# A nanobody against a helical face of a PH domain-containing protein

The surface this nanobody covers on its target, a PH domain-containing protein, is built from helices and mixes hydrophobic side chains with lysines and acidic residues. All structures and binding outcomes here are computed predictions, and none has been measured.

Target: MSLDVYIKSKKKEEDREWVANITHNMNKMAQRIFVSENKETLYDYVWRPEELGREIDTDEMKNVLTKGICIMISKRKSLLKYEPENGWGSYDSFLKFLIKYKEACEDHPGYIIEASR

Starting nanobody: EVQLVESGGGVVQPGRSLRLSCAASGFTLRDNGMHWVRQAPGKGLEWIGNINSGGRTYYNPSLKSLVTISRDDSTNTLYLQMNSLRAEDTAIYYCARIFDEGSGGAYWGKGTLVTVSS

Predicted starting complex, target first:
């Protein structure tokens, strides 16, 4: 059970690009990372962007992912407690996912985020 | 055996430029994603940017116009060019290999201190 993330052009709806996949076992770690003034978490943006009450584009998502990456790095010790016990997912694999996702967003400005759970 | 050694830090005046170096040994820089990270006094770590194995660079949007990451594959050295330095850029600057192609793991340098003071 995992999340697929996509980006798609506003002008061509069939121009959807798969970006990356991450296990749902990272949900607890993502929920500990606050990335907005309204106490929204990295989980809210990455797993549930459609529930934020607005359309999330790649320009916003790259900033969110950058903040999430910074928090992952600065809070590594405390976040390791939320690694899945069964070994399906890790701090390192989640950080790699976030970096890959941020790179894709930066390379495709003005695209729309889509998450498939 | 894997080592990252940062250099080029020091005391500089606001508005000046500074180039930091990160000499890598025990692995090939070109084959890895490499990162610059800094930590201001009393603050958490702040990601500056990265260069991936394909040579593309990515930056923290708040710093994008102020910094440039490059590497020299022939000397296995990573660089951070910083322009228009401000007092808030005072920090210890680290280079890091945060993940690799195989098993996860992070390797950090010891850092180089940059002090921006008038």
């Amino acid at each position: 059970m995992s999340l697929d993330v996509y980006i798609k052009s506003k002008k061509k709806e069939e121009d959807r690009e798969w970006v990356a996949n991450i296990t749902h076992n990272m949900n607890k770690m993502a929920q500990r990372i606050f990335v907005s003034e309204n106490k929204e978490t990295l989980y809210d943006y990455v797993w549930r962007p459609e529930e934020l009450g607005r359309e999330i584009d790649t320009d916003e998502m790259k900033n969110v992912l950058t903040k999430g990456i910074c928090i992952m790095i600065s809070k590594r010790k405390s976040l390791l407690k939320y690694e899945p016990e069964n070994g399906w997912g890790s701090y390192d694999s989640f950080l790699k996912f976030l970096i890959k996702y941020k790179e894709a967003c930066e390379d495709h400005p003005g695209y729309i985020i889509e998450a498939s759970r | 055996e894997v080592q990252l050694v940062e250099s080029g830090g020091g005391v500089v005046q606001p508005g000046r430029s500074l180039r930091l170096s990160c000499a890598a040994s025990g692995f090939t820089l070109r084959d890895n994603g490499m990162h610059w990270v800094r930590q201001a006094p009393g603050k958490g770590l702040e990601w500056i940017g990265n260069i991936n194995s394909g040579g593309r660079t990515y930056y923290n949007p708040s710093l994008k116009s102020l910094v440039t990451i490059s590497r020299d594959d022939s000397t296995n050295t990573l660089y951070l060019q910083m322009n228009s330095l401000r007092a808030e850029d005072t920090a210890i600057y680290y280079c890091a290999r945060i993940f690799d192609e195989g098993s996860g793991g992070a390797y950090w340098g010891k850092g180089t201190l940059v002090t921006v003071s008038s």

Residues are numbered sequentially along each chain, without an antibody numbering scheme. Each design is made from, and compared with, the best so far, called the reference. Initially that is the starting nanobody, which has no reliable position on the target.

## Y58K, F99W and G104S

Combining Y58K in CDR2 with F99W and G104S in CDR3 is expected to reduce affinity. Neither this design nor the reference docks convincingly, so there are no contacts to explain the difference.

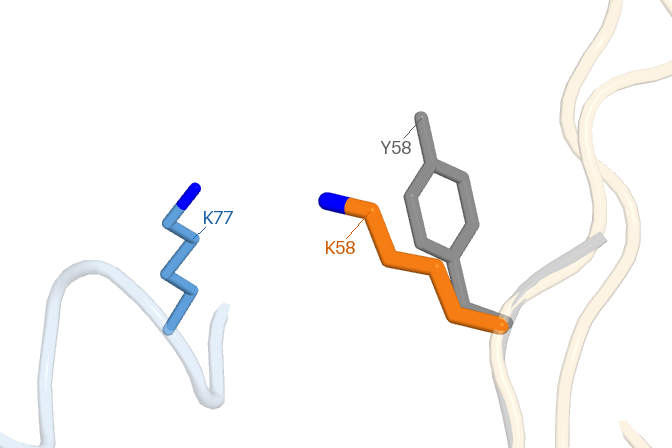
Y58K is overlaid near target Lys77, with the old side chain gray, the new one orange and the target blue. Here and below, any dashes link polar atoms that lie close in one sampled model; only those that persist from model to model count as bonds in the text.

## N52Y, Y58K and Y59D

The CDR2 replacements N52Y, Y58K and Y59D rank worse. They rearrange the loop's aromatic rings and charges, but its placement remains uncertain and the cause is unclear.

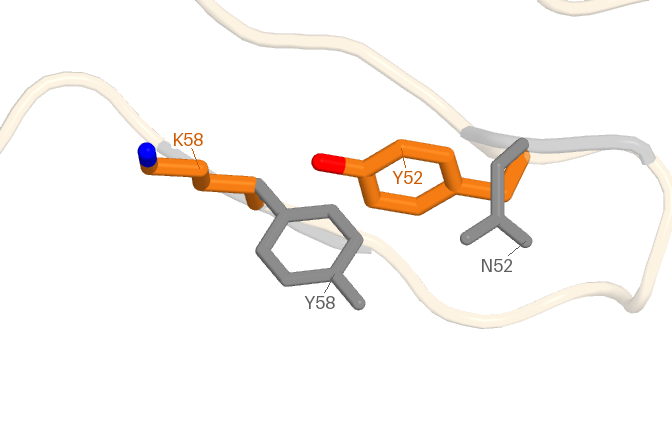
Y58K and N52Y are overlaid, with no target residue close enough to draw.

## G33S, N52S and I98L

With G33S, N52S and I98L, predicted affinity increases greatly, and this design becomes the reference. A defined complex emerges, in which CDR3 Leu98 rests against target Leu95. CDR1 Ser33 grazes target Ile99 and Glu103, while CDR2 Ser52 just reaches the same glutamate. Leucine branches farther from the backbone than isoleucine and may fit this hydrophobic patch better, though no single replacement can take the credit.

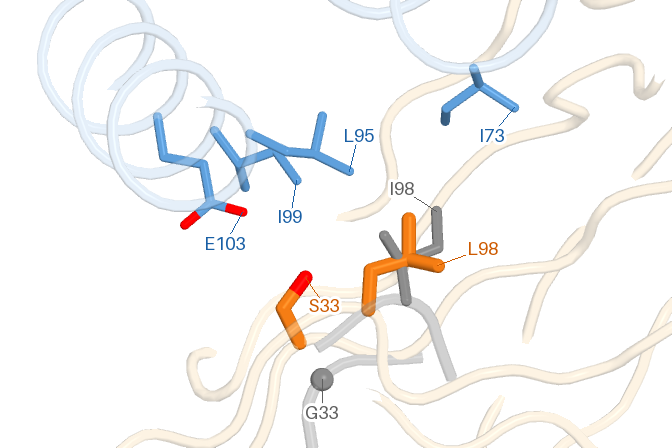
I98L and G33S appear with target Ile73, Leu95, Ile99 and Glu103.

## H35D and S52K

H35D with S52K is predicted to destabilize the complex severely, leaving no dependable pose. In the reference, binder His35 lies against target Ile99, where a carboxylate would probably be costly to bury. Any attraction between the new lysine and target Glu103 seems not to compensate.

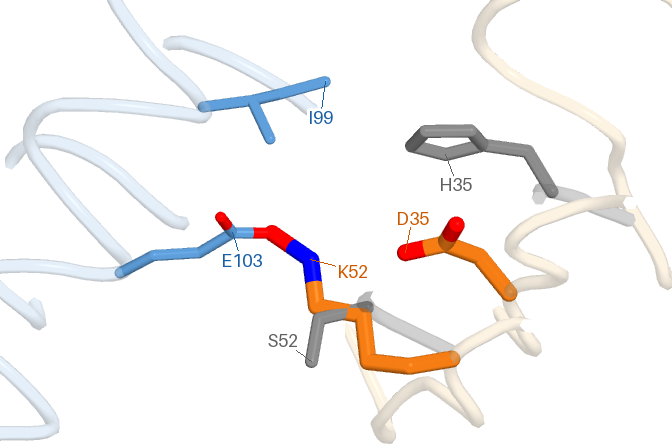
S52K and H35D appear with target Ile99 and Glu103.

## S33K, Y58R and F99D

The design carrying S33K, Y58R and F99D ranks far worse and cannot be placed reliably. It gives up two binder rings: Tyr58, which lies along target Glu103 and Glu106, and Phe99, which nestles among target Lys96, Ile99 and Lys100. Aspartate complements those lysines in charge, but probably cannot replace packing against their hydrocarbon stems.

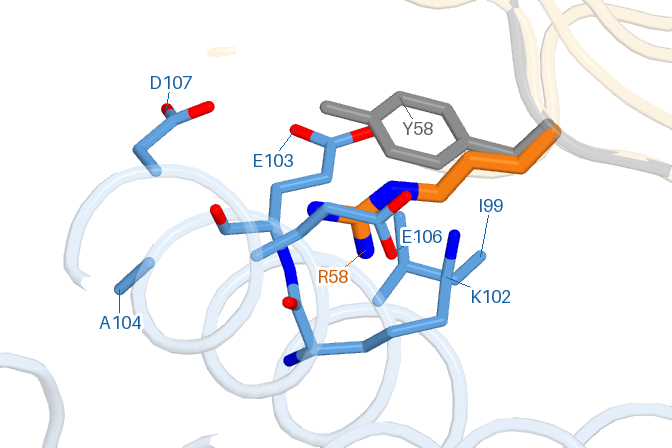
Y58R is overlaid near target Ile99, Lys102, Glu103, Ala104, Glu106 and Asp107.

## Y58V, L98F and D100N

Y58V, L98F and D100N are expected to reduce affinity sharply, and the pose becomes uncertain. Valine may be too short to replace the tyrosine, and phenylalanine may crowd target Leu95. Binder Asp100 only brushes target Lys96 in the reference, although its charge could still matter.

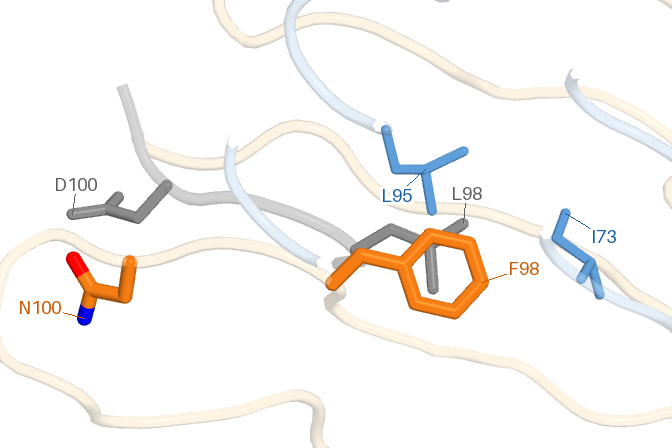
L98F and D100N appear with target Ile73 and Leu95.

## S52G, Y59L and D100R

Given S52G, Y59L and D100R, the nanobody is predicted to bind much more weakly. Binder position 100 trades a glancing contact with target Lys96 for packing and a salt bridge with target Asp92. The new leucine skims target Lys102 and Glu106, while the glycine loses serine's light contact with target Glu103. These contacts do not explain so large a drop.

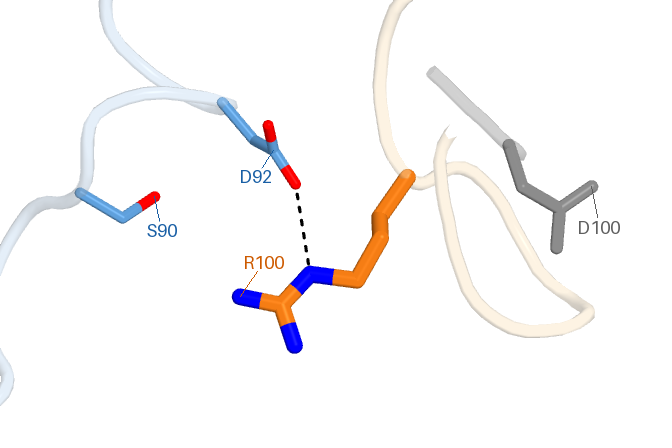
D100R is overlaid near target Ser90 and Asp92.

## S52W and R56L

S52W plus R56L ranks far worse, with no trustworthy pose. Leucine cannot keep the salt bridge from binder Arg56 to target Asp107, and tryptophan may be too bulky beside target Glu103.

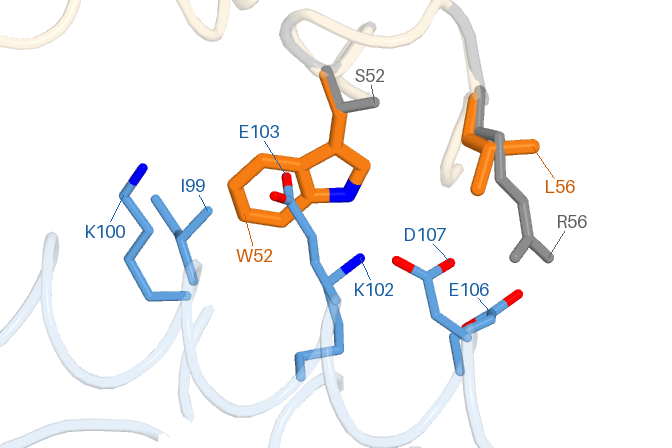
S52W and R56L are overlaid near target Ile99, Lys100, Lys102, Glu103, Glu106 and Asp107.

## R56H, Y58N and A106P

After R56H, Y58N and A106P, predicted affinity decreases steeply and the docking is unresolved. CDR2 loses both the arginine and the tyrosine that meet the target's acidic patch. Binder Ala106 has no lasting target contact, but proline there could distort CDR3.

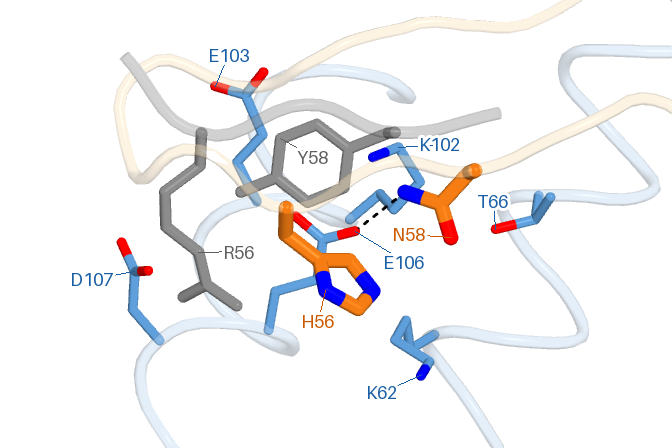
Y58N and R56H appear with target Lys62, Thr66, Lys102, Glu103, Glu106 and Asp107.

## R56Y and F99M

Pairing R56Y with F99M is predicted to destabilize the complex greatly, and no clear pose survives. Tyrosine removes the positive charge facing target Asp107, while flexible methionine may cover target Ile99 and its flanking lysines less well than a flat ring.

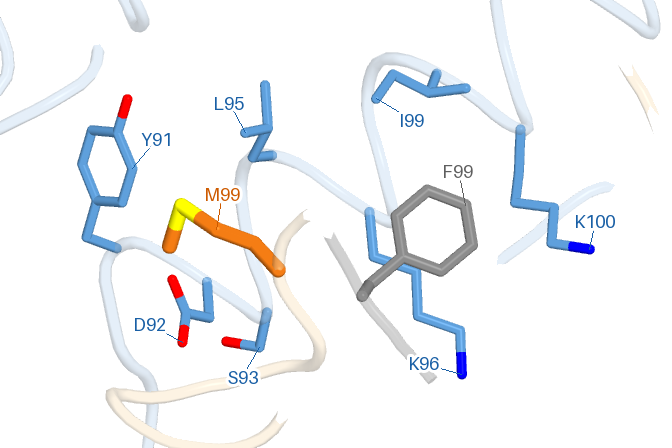
F99M is overlaid near target residues including Leu95, Lys96, Ile99 and Lys100.

## S33R and R56H

S33R and R56H together rank far worse, again without a reliable pose. Arginine might attract target Glu103, but may not fit where serine sits. Histidine, shorter and mostly neutral, is unlikely to preserve the salt bridge to target Asp107.

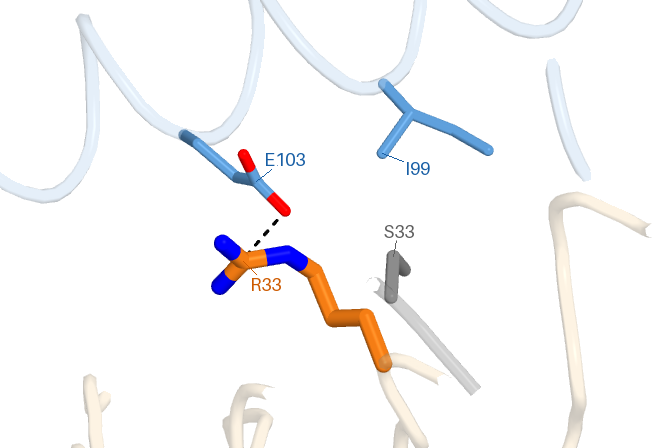
S33R appears with target Ile99 and Glu103.

## R56N and Y58S

R56N with Y58S is expected to enhance affinity greatly, and both replacements pass into the new reference. Binder Asn56 hydrogen-bonds to target Asp107 in place of the salt bridge. Binder Ser58 exchanges the tyrosine's packing for hydrogen bonds to target Lys102 and Glu106, and the unchanged binder Asn50 gains one to that lysine.

Short polar side chains plausibly let CDR2 settle against this mixture of charges. Neither the arginine nor the tyrosine is indispensable, then, so the earlier losses probably reflect what replaced them or what changed alongside.

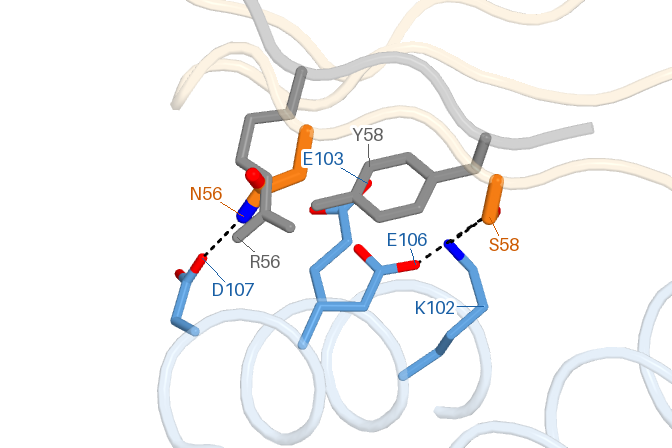
Y58S and R56N appear with target Lys102, Glu103, Glu106 and Asp107.

## S33N, S52R and E101Q

The design with S33N, S52R and E101Q is predicted to bind far more weakly. Binder Asn33 keeps a hydrogen bond to target Glu103, the arginine adds salt bridges to target Glu106 and Asp107, and binder Phe99 gains contact with target Asp92 and Leu95.

However, the salt bridge from binder Glu101 to target Lys100 disappears. Binder His35, Asn50 and Asn56 also lose their respective interactions with target Ile99, Lys102 and Asp107, suggesting that the new contacts come at the expense of a better-fitting network.

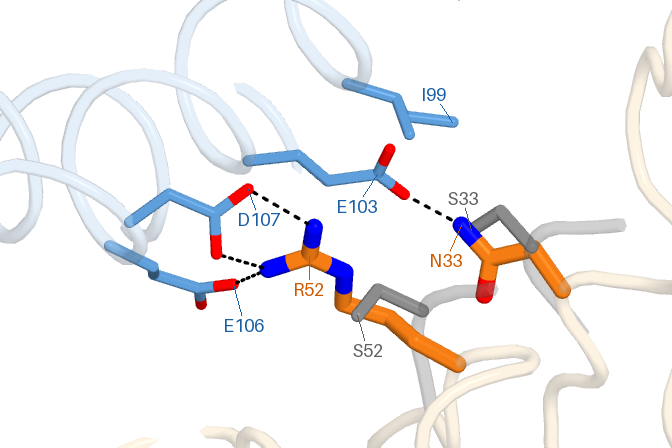
S52R and S33N appear with target Ile99, Glu103, Glu106 and Asp107.

## E101G and S103D

With E101G and S103D, predicted affinity decreases sharply. Glycine gives up the salt bridge to target Lys100 and merely grazes target Lys96, while the aspartate finds no steady partner. Binder Phe99 no longer packs against target Lys100, and the backbone of binder Asp100 loses its hydrogen bond to target Lys96, as though CDR3 has loosened.

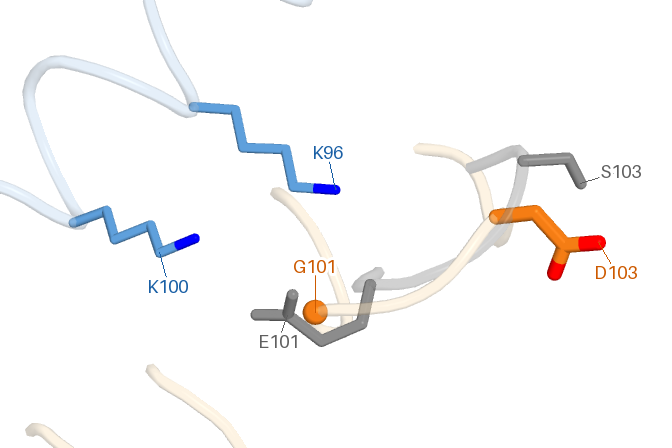
E101G and S103D appear with target Lys96 and Lys100.

## S58R, Y59N and E101V

S58R, Y59N and E101V rank worse. The arginine forms a salt bridge with target Glu106 and hydrogen bonds to target Asn63 and Thr66, but loses serine's bond to target Lys102 and approaches the like-charged target Lys62. Binder Pro61 now meets target Thr66 as binder position 59 leaves it. In CDR3, the salt bridge to target Lys100 and the backbone bond to target Lys96 both vanish, and together the losses apparently outweigh the gains.

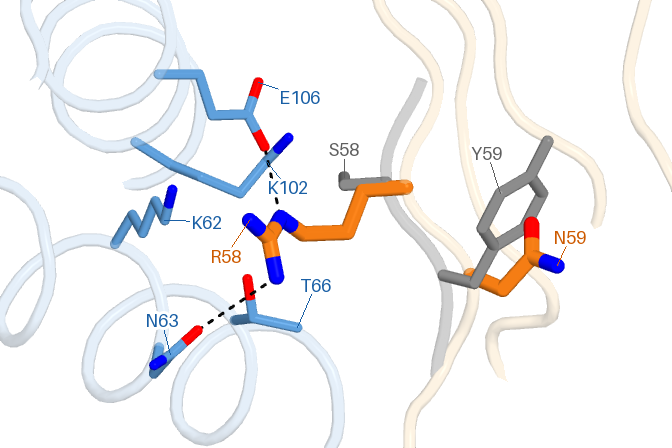
S58R and Y59N appear with target Lys62, Asn63, Thr66, Lys102 and Glu106.

## S33Y, L98W and F99Q

Introducing S33Y, L98W and F99Q is predicted to destabilize the complex severely, leaving its geometry uncertain. Large rings may not fit where serine bonds to target Glu103 and leucine meets target Leu95 and Ile99. Glutamine also offers less hydrophobic surface than phenylalanine.

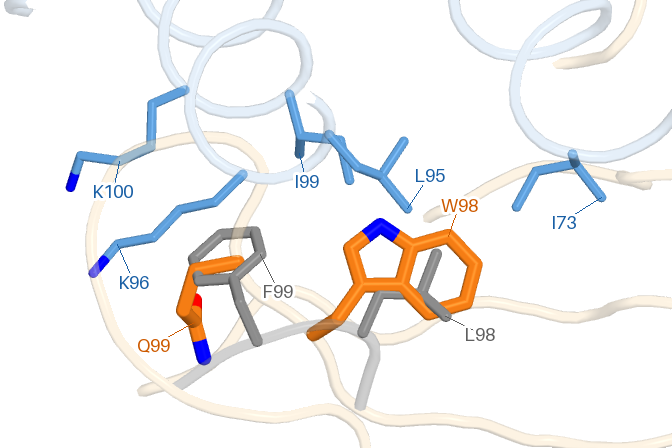
L98W and F99Q are overlaid near target Ile73, Leu95, Lys96, Ile99 and Lys100.

## S33Y, N50Y and F99D

S33Y, N50Y and F99D are expected to reduce affinity greatly, and no convincing pose remains. The tyrosines probably disrupt the hydrogen bonds that binder Ser33 and Asn50 make around target Lys102 and Glu103, while aspartate would put a charge beside target Ile99.

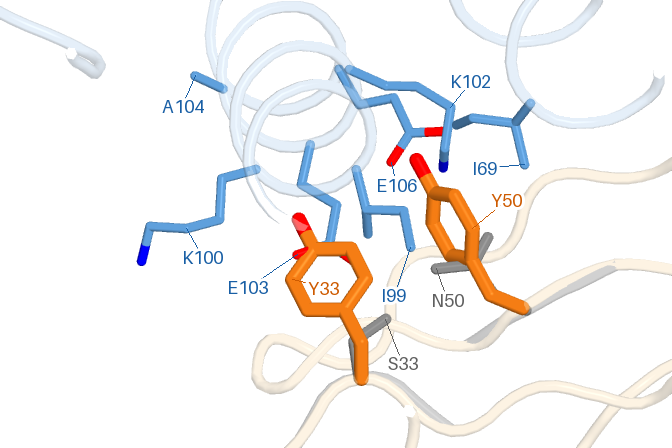
N50Y and S33Y are overlaid near target residues including Ile69, Ile99, Lys102 and Glu103.

## F99L and E101G

F99L combined with E101G ranks far worse. Leucine still touches target Lys96 and Ile99, but target Lys100 loses both the ring and its salt bridge. The backbone hydrogen bond to target Lys96 shifts from binder Asp100 to binder Gly104, apparently without making up the deficit.

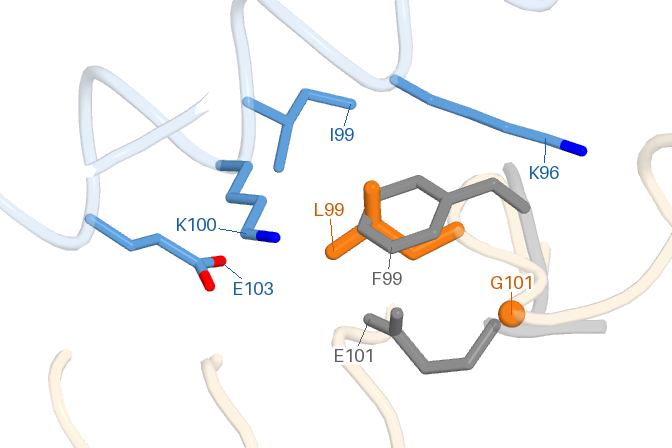
F99L and E101G appear with target Lys96, Ile99, Lys100 and Glu103.

## F99L and S103D

With F99L and S103D, the nanobody is predicted to bind much more weakly. Leucine again misses target Lys100, and binder Glu101 loses its salt bridge despite being unchanged. The phenylalanine may hold that lysine in position, although the aspartate, which has no steady target contact, could instead disturb the loop.

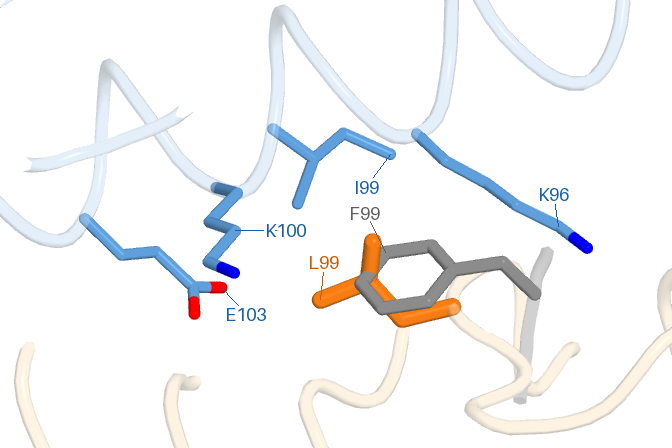
F99L appears with target Lys96, Ile99, Lys100 and Glu103.

## The resulting nanobody and what the target asks of it

The best design carries G33S, N52S, R56N, Y58S and I98L. It ranks far better than the start, and its interface is predicted with confidence.

Final nanobody: EVQLVESGGGVVQPGRSLRLSCAASGFTLRDNSMHWVRQAPGKGLEWIGNISSGGNTSYNPSLKSLVTISRDDSTNTLYLQMNSLRAEDTAIYYCARLFDEGSGGAYWGKGTLVTVSS

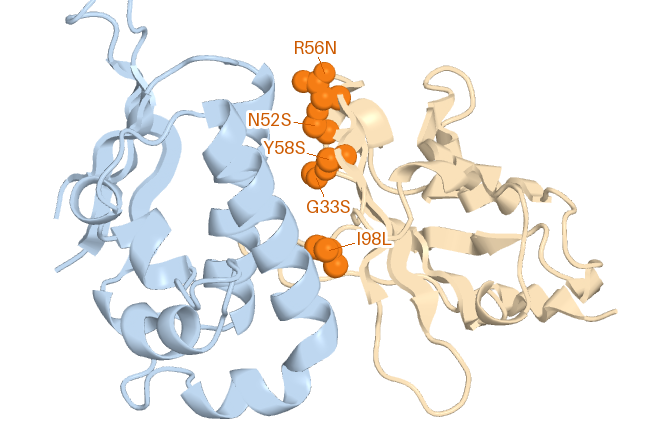
The whole complex shows the target in pale blue and the binder in pale orange, with side chains that differ from the start as orange spheres.

The predictions favor a hydrophobic center bordered by closely fitted polar contacts. Binder Leu98, Phe99 and His35 gather around target Ile99, with leucine preferred to larger rings at binder position 98. In the nanobody framework, Trp47 covers target Thr66, Ile69, Cys70 and Ile73, and Asn60 meets the same cysteine, though neither is varied here.

At the charged edge formed by target Lys102, Glu103, Glu106 and Asp107, the favored binder side chains are short, neutral and polar: serine at 33, 52 and 58, and asparagine at 50 and 56. In CDR3, the models favor keeping binder Phe99 and Glu101 together on target Lys100, with the intervening backbone bonded to target Lys96.

Because the replacements come in groups, individual preferences remain inferences. Still, the predictions argue against bulky residues at binder positions 33 and 52, acidic residues against target Ile99, and new salt bridges gained at the cost of the existing network.